The target was the minor capsid protein, with the sequence: MIFSSIEYVIGYVQDVLEIPTSTYAQKNTPNAYALVDRTGGVMDYPHDAPEYSVSIYTKSEAKSEELAHVLAIGLKTRPMKDVHVNTCAAPNVFSYGRDDAGYFIWQVSFSLVCNIHDE

The starting design was a minibinder with the sequence: SPRRLSEEDYAELQELAKRYANALMNSSDPAAYEFGLAIAIGLSYAYVYFLEGRTDALFDEMERVIREYGGDFPEEAEQLRELIRELRRRQ

The two are predicted to dock like this:
């Protein structure tokens, strides 16, 4: 079995931000939501070093900025406790402005080092 | 030969190693980042050795990381070595 770090990150972000979190935008988007993307990282079994980007969408620029900082602070102060997650490092916060649907988009990027070997 | 490391003993080593890896990788010092990353990667191999009951290989992996990357971080290196020494004694 292989540990799925992306499924873990989705659950973590949803727990910290308390907004719907997934890998793709739903047809009827809520007022606030997050999308998780794996943007890179080296894998050399049993370790995996994924790079993640979490894009936060809300109808308020101030709220999107707030949630991005809440997540970035949480990544440093509310550690991932799964036995497979060894580190979480280097959170970086970006603004991407406003999209055509009126969402203000803020993004948090970070890296993990994981053990993907599972019993 | 040493017996299988207990879950409690492994968890003690893992917790200390994760704490140092996270602190080092969140530093602005590139050498600290490199040591923290090496600890985190070493933990991935150590976990496999733990599940396989290969206690000497587990300790050897962590000691190699400390030897190769820990030269500029004597406090972290010594705390990890001391714990490994204690865990070997418990065998």
């Amino acid at each position: 079995m292989i540990f799925s770090s992306i499924e873990y990150v989705i659950g973590y972000v949803q727990d910290v931000l308390e907004i719907p979190t997934s890998t793709y935008a739903q047809k009827n988007t809520p007022n606030a939501y997050a999308l998780v993307d794996r943007t890179g990282g080296v894998m050399d079994y049993p370790h995996d070093a994924p790079e993640y980007s979490v894009s936060i969408y809300t109808k308020s620029e101030a709220k999107s900025e707030e949630l991005a900082h809440v997540l970035a602070i949480g990544l440093k102060t509310r550690p991932m406790k799964d036995v497979h997650v060894n580190t979480c490092a280097a959170p970086n916060v970006f603004s991407y402005g406003r999209d055509d649907a009126g969402y203000f988009i803020w993004q948090v990027s970070f890296s993990l080092v994981c053990n993907i070997h599972d019993e | 030969s040493p017996r299988r490391l207990s879950e409690e003993d492994y968890a003690e080593l893992q917790e200390l190693a994760k704490r140092y890896a996270n602190a080092l990788m969140n530093s602005s010092d590139p050498a600290a980042y490199e040591f923290g990353l090496a600890i985190a990667i070493g933990l991935s191999y150590a976990y496999v050795y733990f599940l396989e009951g290969r206690t000497d290989a587990l300790f050897d992996e962590m000691e190699r990381v400390i030897r190769e990357y820990g030269g500029d971080f004597p406090e972290e290196a010594e705390q990890l070595r001391e714990l490994i020494r204690e865990l070997r004694r418990r065998q």

All structures and effects described here were predicted by computation, not measured.

The first variant carried Lys18Leu, in helix 1 of the binder, where the lysine hydrogen-bonded to the backbone of target Asp82 and Val85 and lay against Asn86. The mutation was predicted to weaken binding, and the starting design remained the running best. The complex could not be modelled reliably, but a likely cause was that a leucine side chain cannot donate hydrogen bonds.

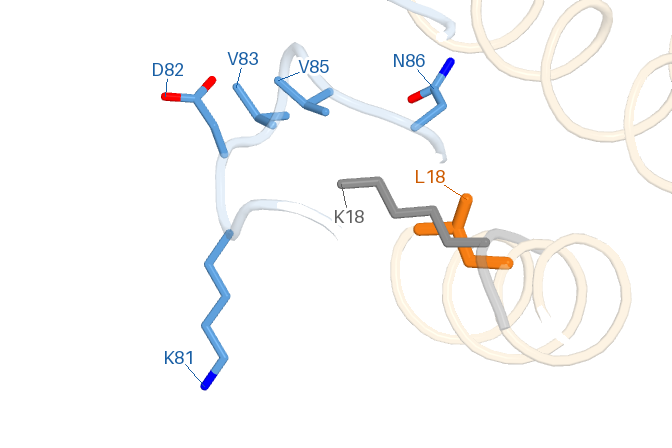
Lys18Leu beside target Asp82, Val85 and Asn86, with the old side chain in gray, the new one in orange and target residues in blue. The close-ups each come from a single predicted structure, whose polar contacts are dashed; the text goes by what most predictions agree on, which may be fewer bonds.

Leu83Ala shortened a binder residue in helix 4 that had no consistent contact with the target. It was predicted to be neutral and was not kept. The alanine also stayed clear of the target, and the loss of a hydrogen bond between binder Asn26 and the backbone of target Cys88 had no evident cost.

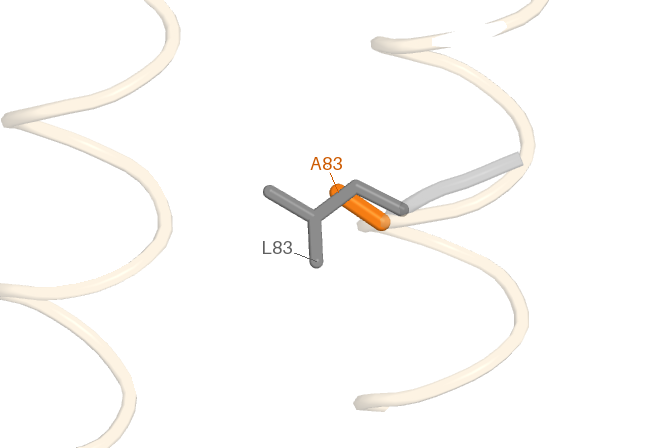
Leu83Ala, with no target residue near enough to be shown.

In helix 2, Ser44Ala removed the hydroxyl from a serine that rested against target His47 and Asn115 and hydrogen-bonded to Asn86 and the backbone of Cys114. This variant was predicted to bind far better and became the running best. The alanine gave up those bonds but nestled among target Pro46, His47 and Asn115, with its own backbone bonded to Asn115, while binder Asn26 gained contact with target Ala89. A buried hydroxyl must repay the cost of shedding water, and a methyl group probably suited this close-fitting site better.

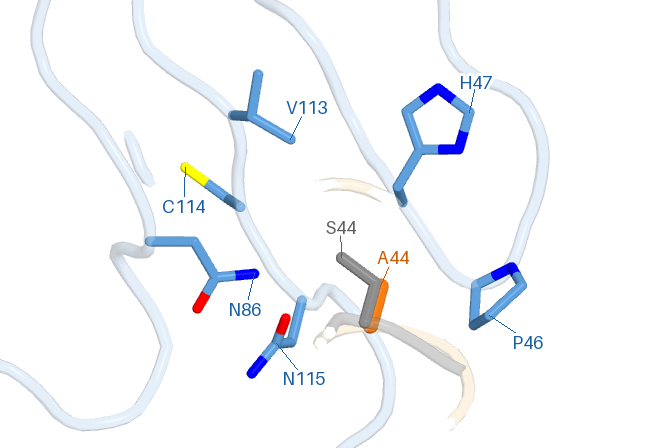
Ser44Ala among target Pro46, His47, Asn86, Cys114 and Asn115.

Gln14Arg replaced a helix 1 glutamine that hydrogen-bonded to the backbone of target Val83. The mutation was predicted to strengthen binding and joined Ala44 in the running best. Arginine lay against Val83 without the hydrogen bond, and binder Tyr47 gained contact with target His84. The long side chain may have let this part of the interface settle more comfortably than the polar link had allowed.

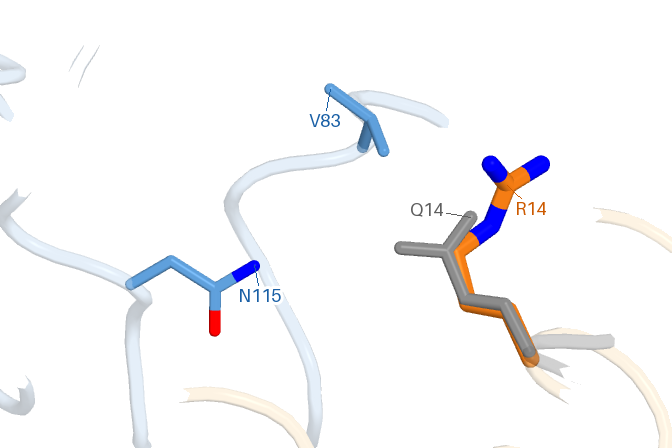
Gln14Arg with target Val83 and Asn115.

Ser28Ala altered a binder loop residue that did not engage the target. By the model, the variant was less likely to bind, and it was set aside. The contacts were unchanged and offered no explanation, although serine may have helped to shape the loop.

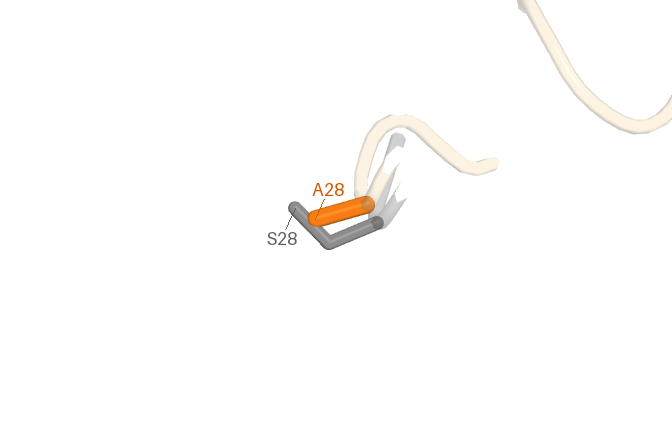
Ser28Ala, with no target residue within drawing distance.

The next variant combined Glu34Asp and Tyr47Phe in helix 2. Glu34 had no lasting target contact, whereas Tyr47 touched target Val83, His84 and Asn115. The pair was predicted to be harmful and was dropped. Phenylalanine kept the same partners and Asp34 found none, so the contacts did not account for the result. Either the missing hydroxyl or the lower helix propensity of aspartate could have been responsible.

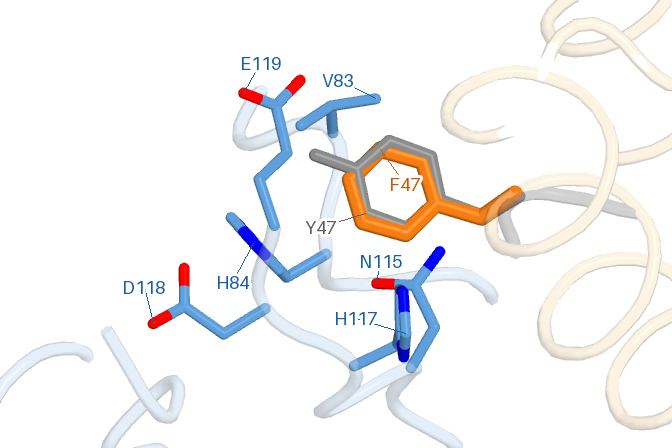
Tyr47Phe near target Val83, His84 and Asn115.

Ala44Ser returned serine to the helix 2 site where alanine met target Pro46, His47 and Asn115. Predicted binding was far worse, and Ala44 was retained. The serine recovered its hydrogen bonds to target Asn86 and the Cys114 backbone, but its own backbone no longer bonded to Asn115. Binder Lys18 also lost its bond to target Asp82, and binder Tyr47 its contact with target His84. Together with the forward mutation, this suggested that the hydroxyl formed its bonds at the expense of the wider fit.

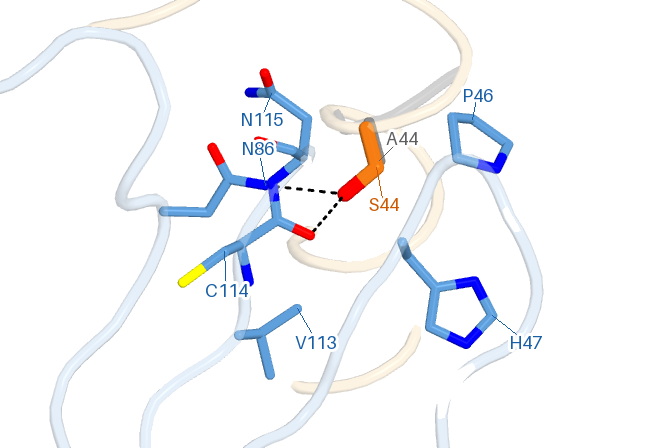
Ala44Ser with target Pro46, His47, Asn86, Cys114 and Asn115.

Ala21Leu enlarged a helix 1 residue that only grazed target Thr87. It was predicted to be strongly deleterious and was rejected. Leucine made fuller contact with Thr87, and binder Arg14 gained a bond to the backbone of target Val83. However, binder Lys18 and Asn22 both lost their hold on target Asn86, and Lys18 also released Asp82. The extra bulk probably wedged the helix away from the target strand.

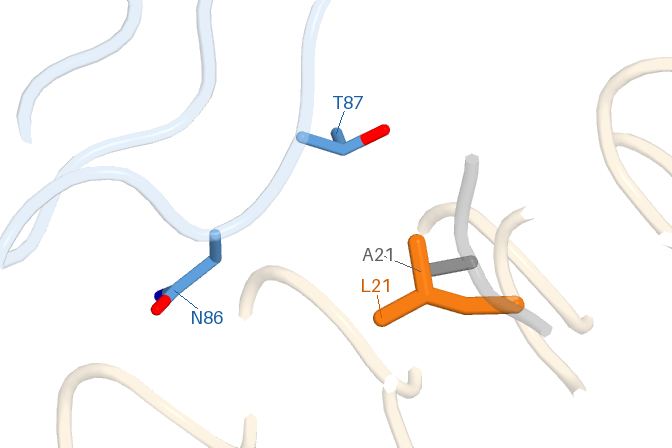
Ala21Leu facing target Asn86 and Thr87.

Arg14Tyr placed an aromatic ring where the binder's arginine lay against target Val83. The variant was predicted to bind worse, so arginine stayed. Tyrosine nevertheless kept the Val83 contact and hydrogen-bonded to target Asn86 and the backbone of Val83 and Val85. Meanwhile, binder Lys18 switched from the backbone of target Asp82 to that of Met80, and binder Tyr47 left target His84. The added bonds apparently did not compensate for the rearrangement around them.

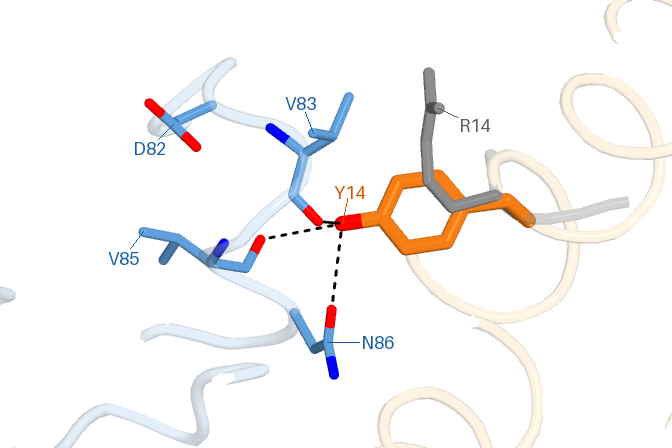
Arg14Tyr with target Asp82, Val83, Val85 and Asn86.

At the same position, Arg14Lys exchanged the arginine touching target Val83 for another positively charged residue. This made the design much less likely to bind, by the model, and it was not adopted. Lysine bonded to the Val83 backbone, while binder Lys18, Asn26 and Ala44 lost hydrogen bonds to target Asp82, Cys88 and Asn115, respectively. Charge alone thus seemed not to explain the advantage of arginine. Glutamine, tyrosine and lysine had all bonded to the Val83 backbone and all fared worse, hinting that this bond went with a poorer seating of the binder.

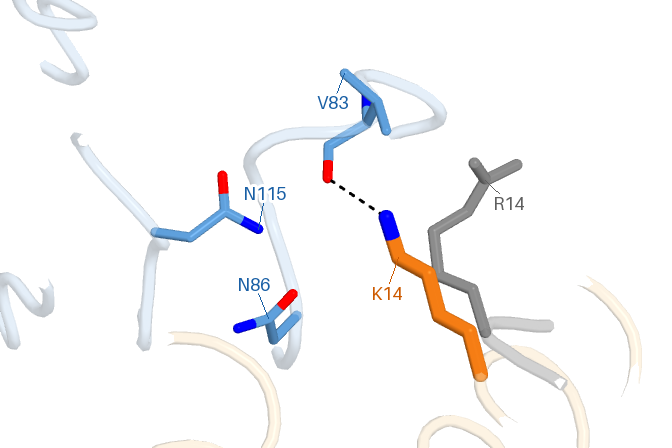
Arg14Lys near target Val83, Asn86 and Asn115.

Lys18Arg and Leu51Glu were introduced together. In helix 1, Lys18 bonded to the backbone of target Asp82 and Val85 and touched Asn86; in helix 2, Leu51 leaned on target Glu119. The combination was predicted to weaken binding and was discarded. Arg18 kept Val85 and Asn86 but traded Asp82 for Met80, and binder Arg14 gained bonds to the backbone of target Asp82, Val83 and Val85. Glu51 lost touch with the target, plausibly repelled by Glu119, but the effects of the two mutations could not be separated.

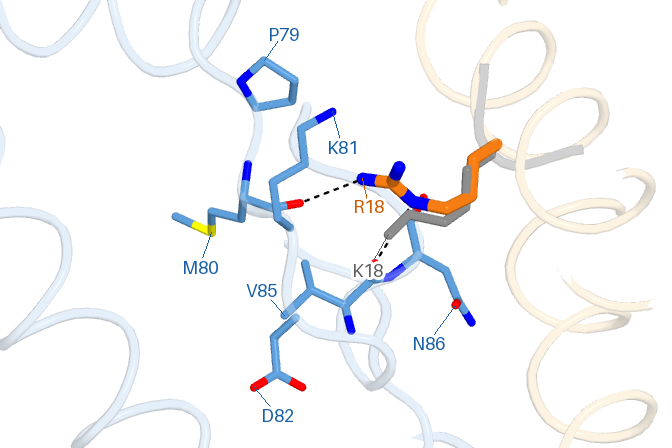
Lys18Arg alongside target Met80, Asp82, Val85 and Asn86.

Ala40Glu changed a helix 2 alanine that sat against target Thr87 and Val113 and hydrogen-bonded through its backbone to Asn86. The mutation was predicted to be very harmful, and the running best was unchanged. No dependable model of the complex emerged. Presumably a long, charged side chain could not be accommodated where the helix came so close to the target.

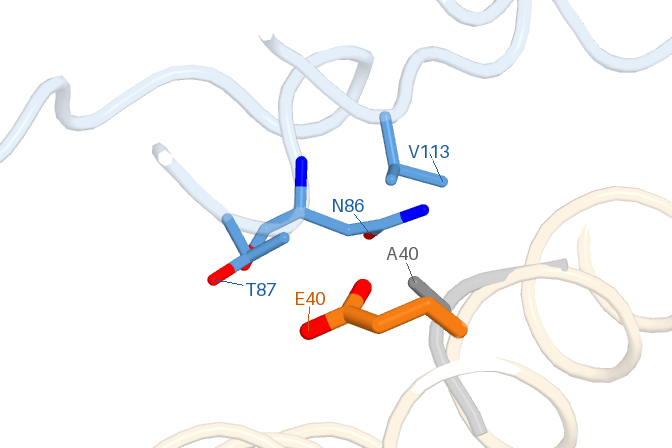
Ala40Glu with target Asn86, Thr87 and Val113.

Leu24Phe affected a helix 1 residue with no persistent target contact. The variant was predicted to bind worse and was not pursued. Phenylalanine likewise stayed off the target, although neighboring binder Met25 gained contact with target Val113. That gain did not explain the outcome, and the ring may instead have disturbed the binder's own packing.

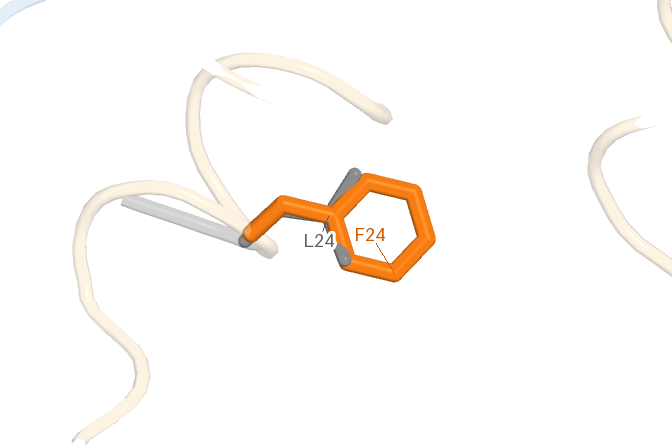
Leu24Phe, with no target residue close enough to appear.

Another variant paired Asn26Gly in helix 1 with Leu43Asp in helix 2. Asn26 touched target Lys76 and Ala89 and bonded to the backbone of Cys88 and Ala90, while Leu43 rested on target Asn86. Predicted binding fell sharply, and neither mutation was kept. Gly26 made no stable contact, whereas Asp43 still met Asn86. Binder Asn22 traded its bond to target Asn86 for one to Thr87, binder Lys18 moved from target Asp82 to Met80, and binder Met25 left target Ala89. Removing the Asn26 amide may have loosened helix 1, though a charge at position 43 could also have been costly.

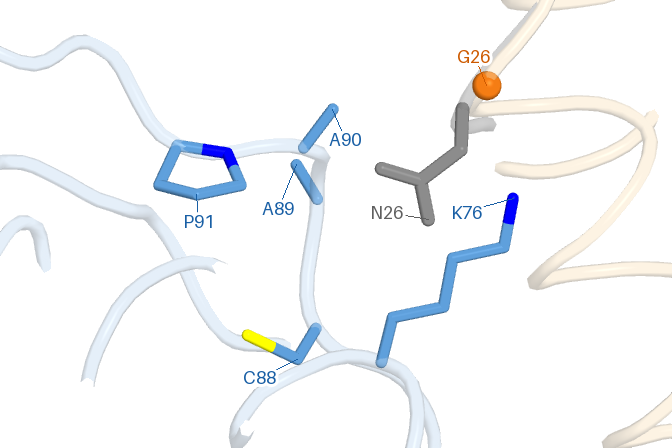
Asn26Gly beside target Lys76, Cys88, Ala89 and Ala90.

Ala77Ser added a hydroxyl to a helix 4 residue outside the interface. It was predicted to be harmless but brought no advantage, so the running best stood. Serine did not reach the target either, and the loss of contact between binder Tyr47 and target His84 appeared tolerable by itself.

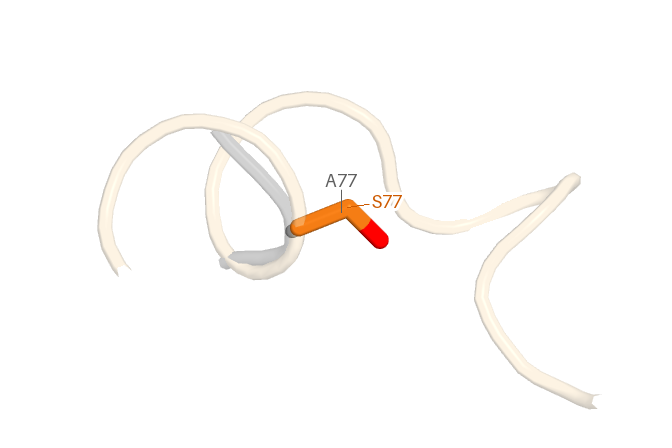
Ala77Ser, with no target residue in drawing range.

Asn22Thr replaced a helix 1 asparagine that bonded to the backbone of target Asn86 and Cys88 and lay over Thr87. By the model, this variant was far less likely to bind, and asparagine was retained. Threonine bonded only to Thr87, and binder Lys18, Asn26 and Ala44 lost their bonds to target Asp82, Cys88 and Asn115, respectively. An amide can donate and accept hydrogen bonds along an exposed strand, a span that the shorter, branched threonine probably could not reproduce.

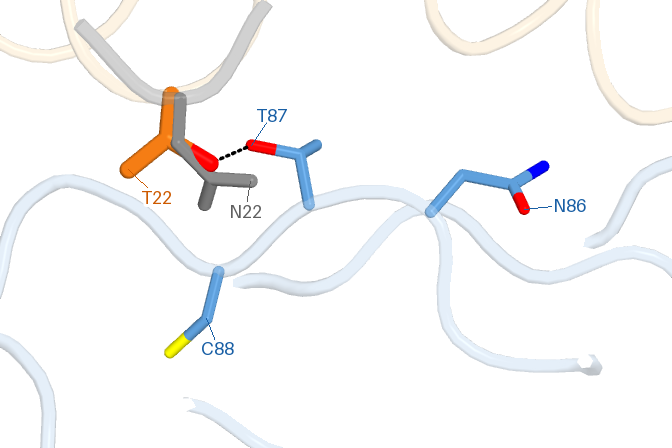
Asn22Thr against target Asn86, Thr87 and Cys88.

Ala40Asn and Tyr45Glu were combined in helix 2, where Ala40 met target Asn86, Thr87 and Val113, and Tyr45 lay against target Pro46. Together they were predicted to be highly deleterious and were rejected. The binder could not be placed with confidence. Crowding at position 40 and the loss of an aromatic surface against proline were both plausible causes.

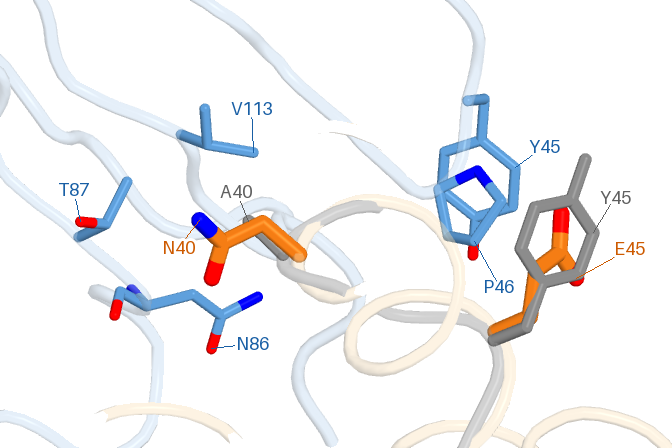
Ala40Asn and Tyr45Glu in the binder, with target Pro46, Asn86, Thr87 and Val113.

Asn26Ile was tested with Ala40Met, changing both the amide that bonded to the backbone of target Cys88 and Ala90 and the alanine beside target Thr87 and Val113. The variant was predicted to bind much worse and was not carried forward. Its position on the target was too uncertain for contacts to be assigned. Isoleucine lacks the hydrogen-bonding ability of the amide, and methionine needs more room than alanine, so either might have sufficed.

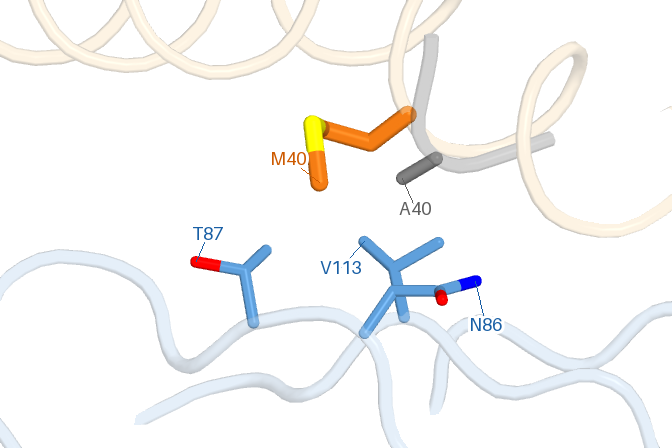
Ala40Met near target Asn86, Thr87 and Val113.

Arg14Ile was paired with Tyr69Asp. The helix 1 arginine lay against target Val83, while Tyr69, in helix 3, had no regular target contact. The pair was predicted to be beneficial and entered the running best. Ile14 only brushed Val83 and Asp69 remained off the target, so the contacts at these sites did not explain the gain, and neither mutation could be credited alone. Like arginine, however, isoleucine made no hydrogen bond to the Val83 backbone.

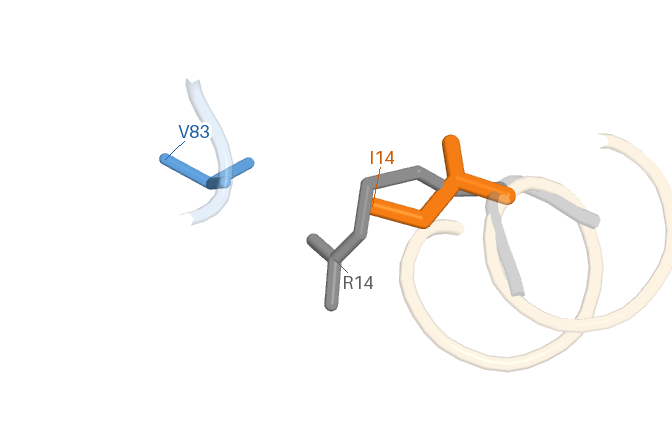
Arg14Ile beside target Val83.

This variant was the best overall. It differed from the starting design by Gln14Ile, Ser44Ala and Tyr69Asp, had a confidently modelled interface and was predicted to bind far better than the start.

Its sequence was: SPRRLSEEDYAELIELAKRYANALMNSSDPAAYEFGLAIAIGLAYAYVYFLEGRTDALFDEMERVIREDGGDFPEEAEQLRELIRELRRRQ

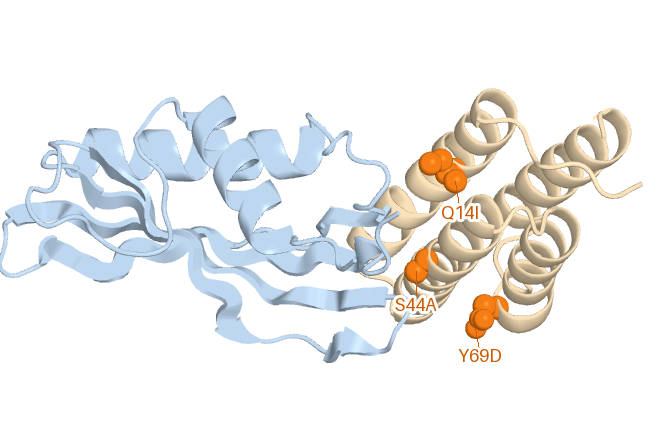
The final complex, with the target in pale blue, the binder in pale orange and side chains that differ from the start as orange spheres.

Taken together, the predictions favored a binder whose helix 1 offered polar side chains to the target backbone between Asp82 and Ala90. Lysine suited binder position 18, and asparagine suited positions 22 and 26, although Asn26 was changed only in combination. Helix 2 appeared to need small residues where it approached the target most closely: alanine at position 40, beside target Asn86 and Val113, and at position 44, among target Pro46, His47 and Asn115. Around them, binder Leu43, Tyr45, Tyr47 and Leu51 supplied nonpolar and aromatic contacts whose value was suggested only by paired mutations. At binder position 14, the predictions preferred arginine, or isoleucine together with Asp69, to residues that bonded to the backbone of target Val83.

The predictions disfavored added bulk at binder positions 21 and 40, a hydroxyl at position 44, and replacement of the lysine and asparagines that held the target backbone. Even mutations without direct contact, at positions 24 and 28, could be costly. A new local hydrogen bond or contact generally seemed worth less than preserving the fit of both helices against the target.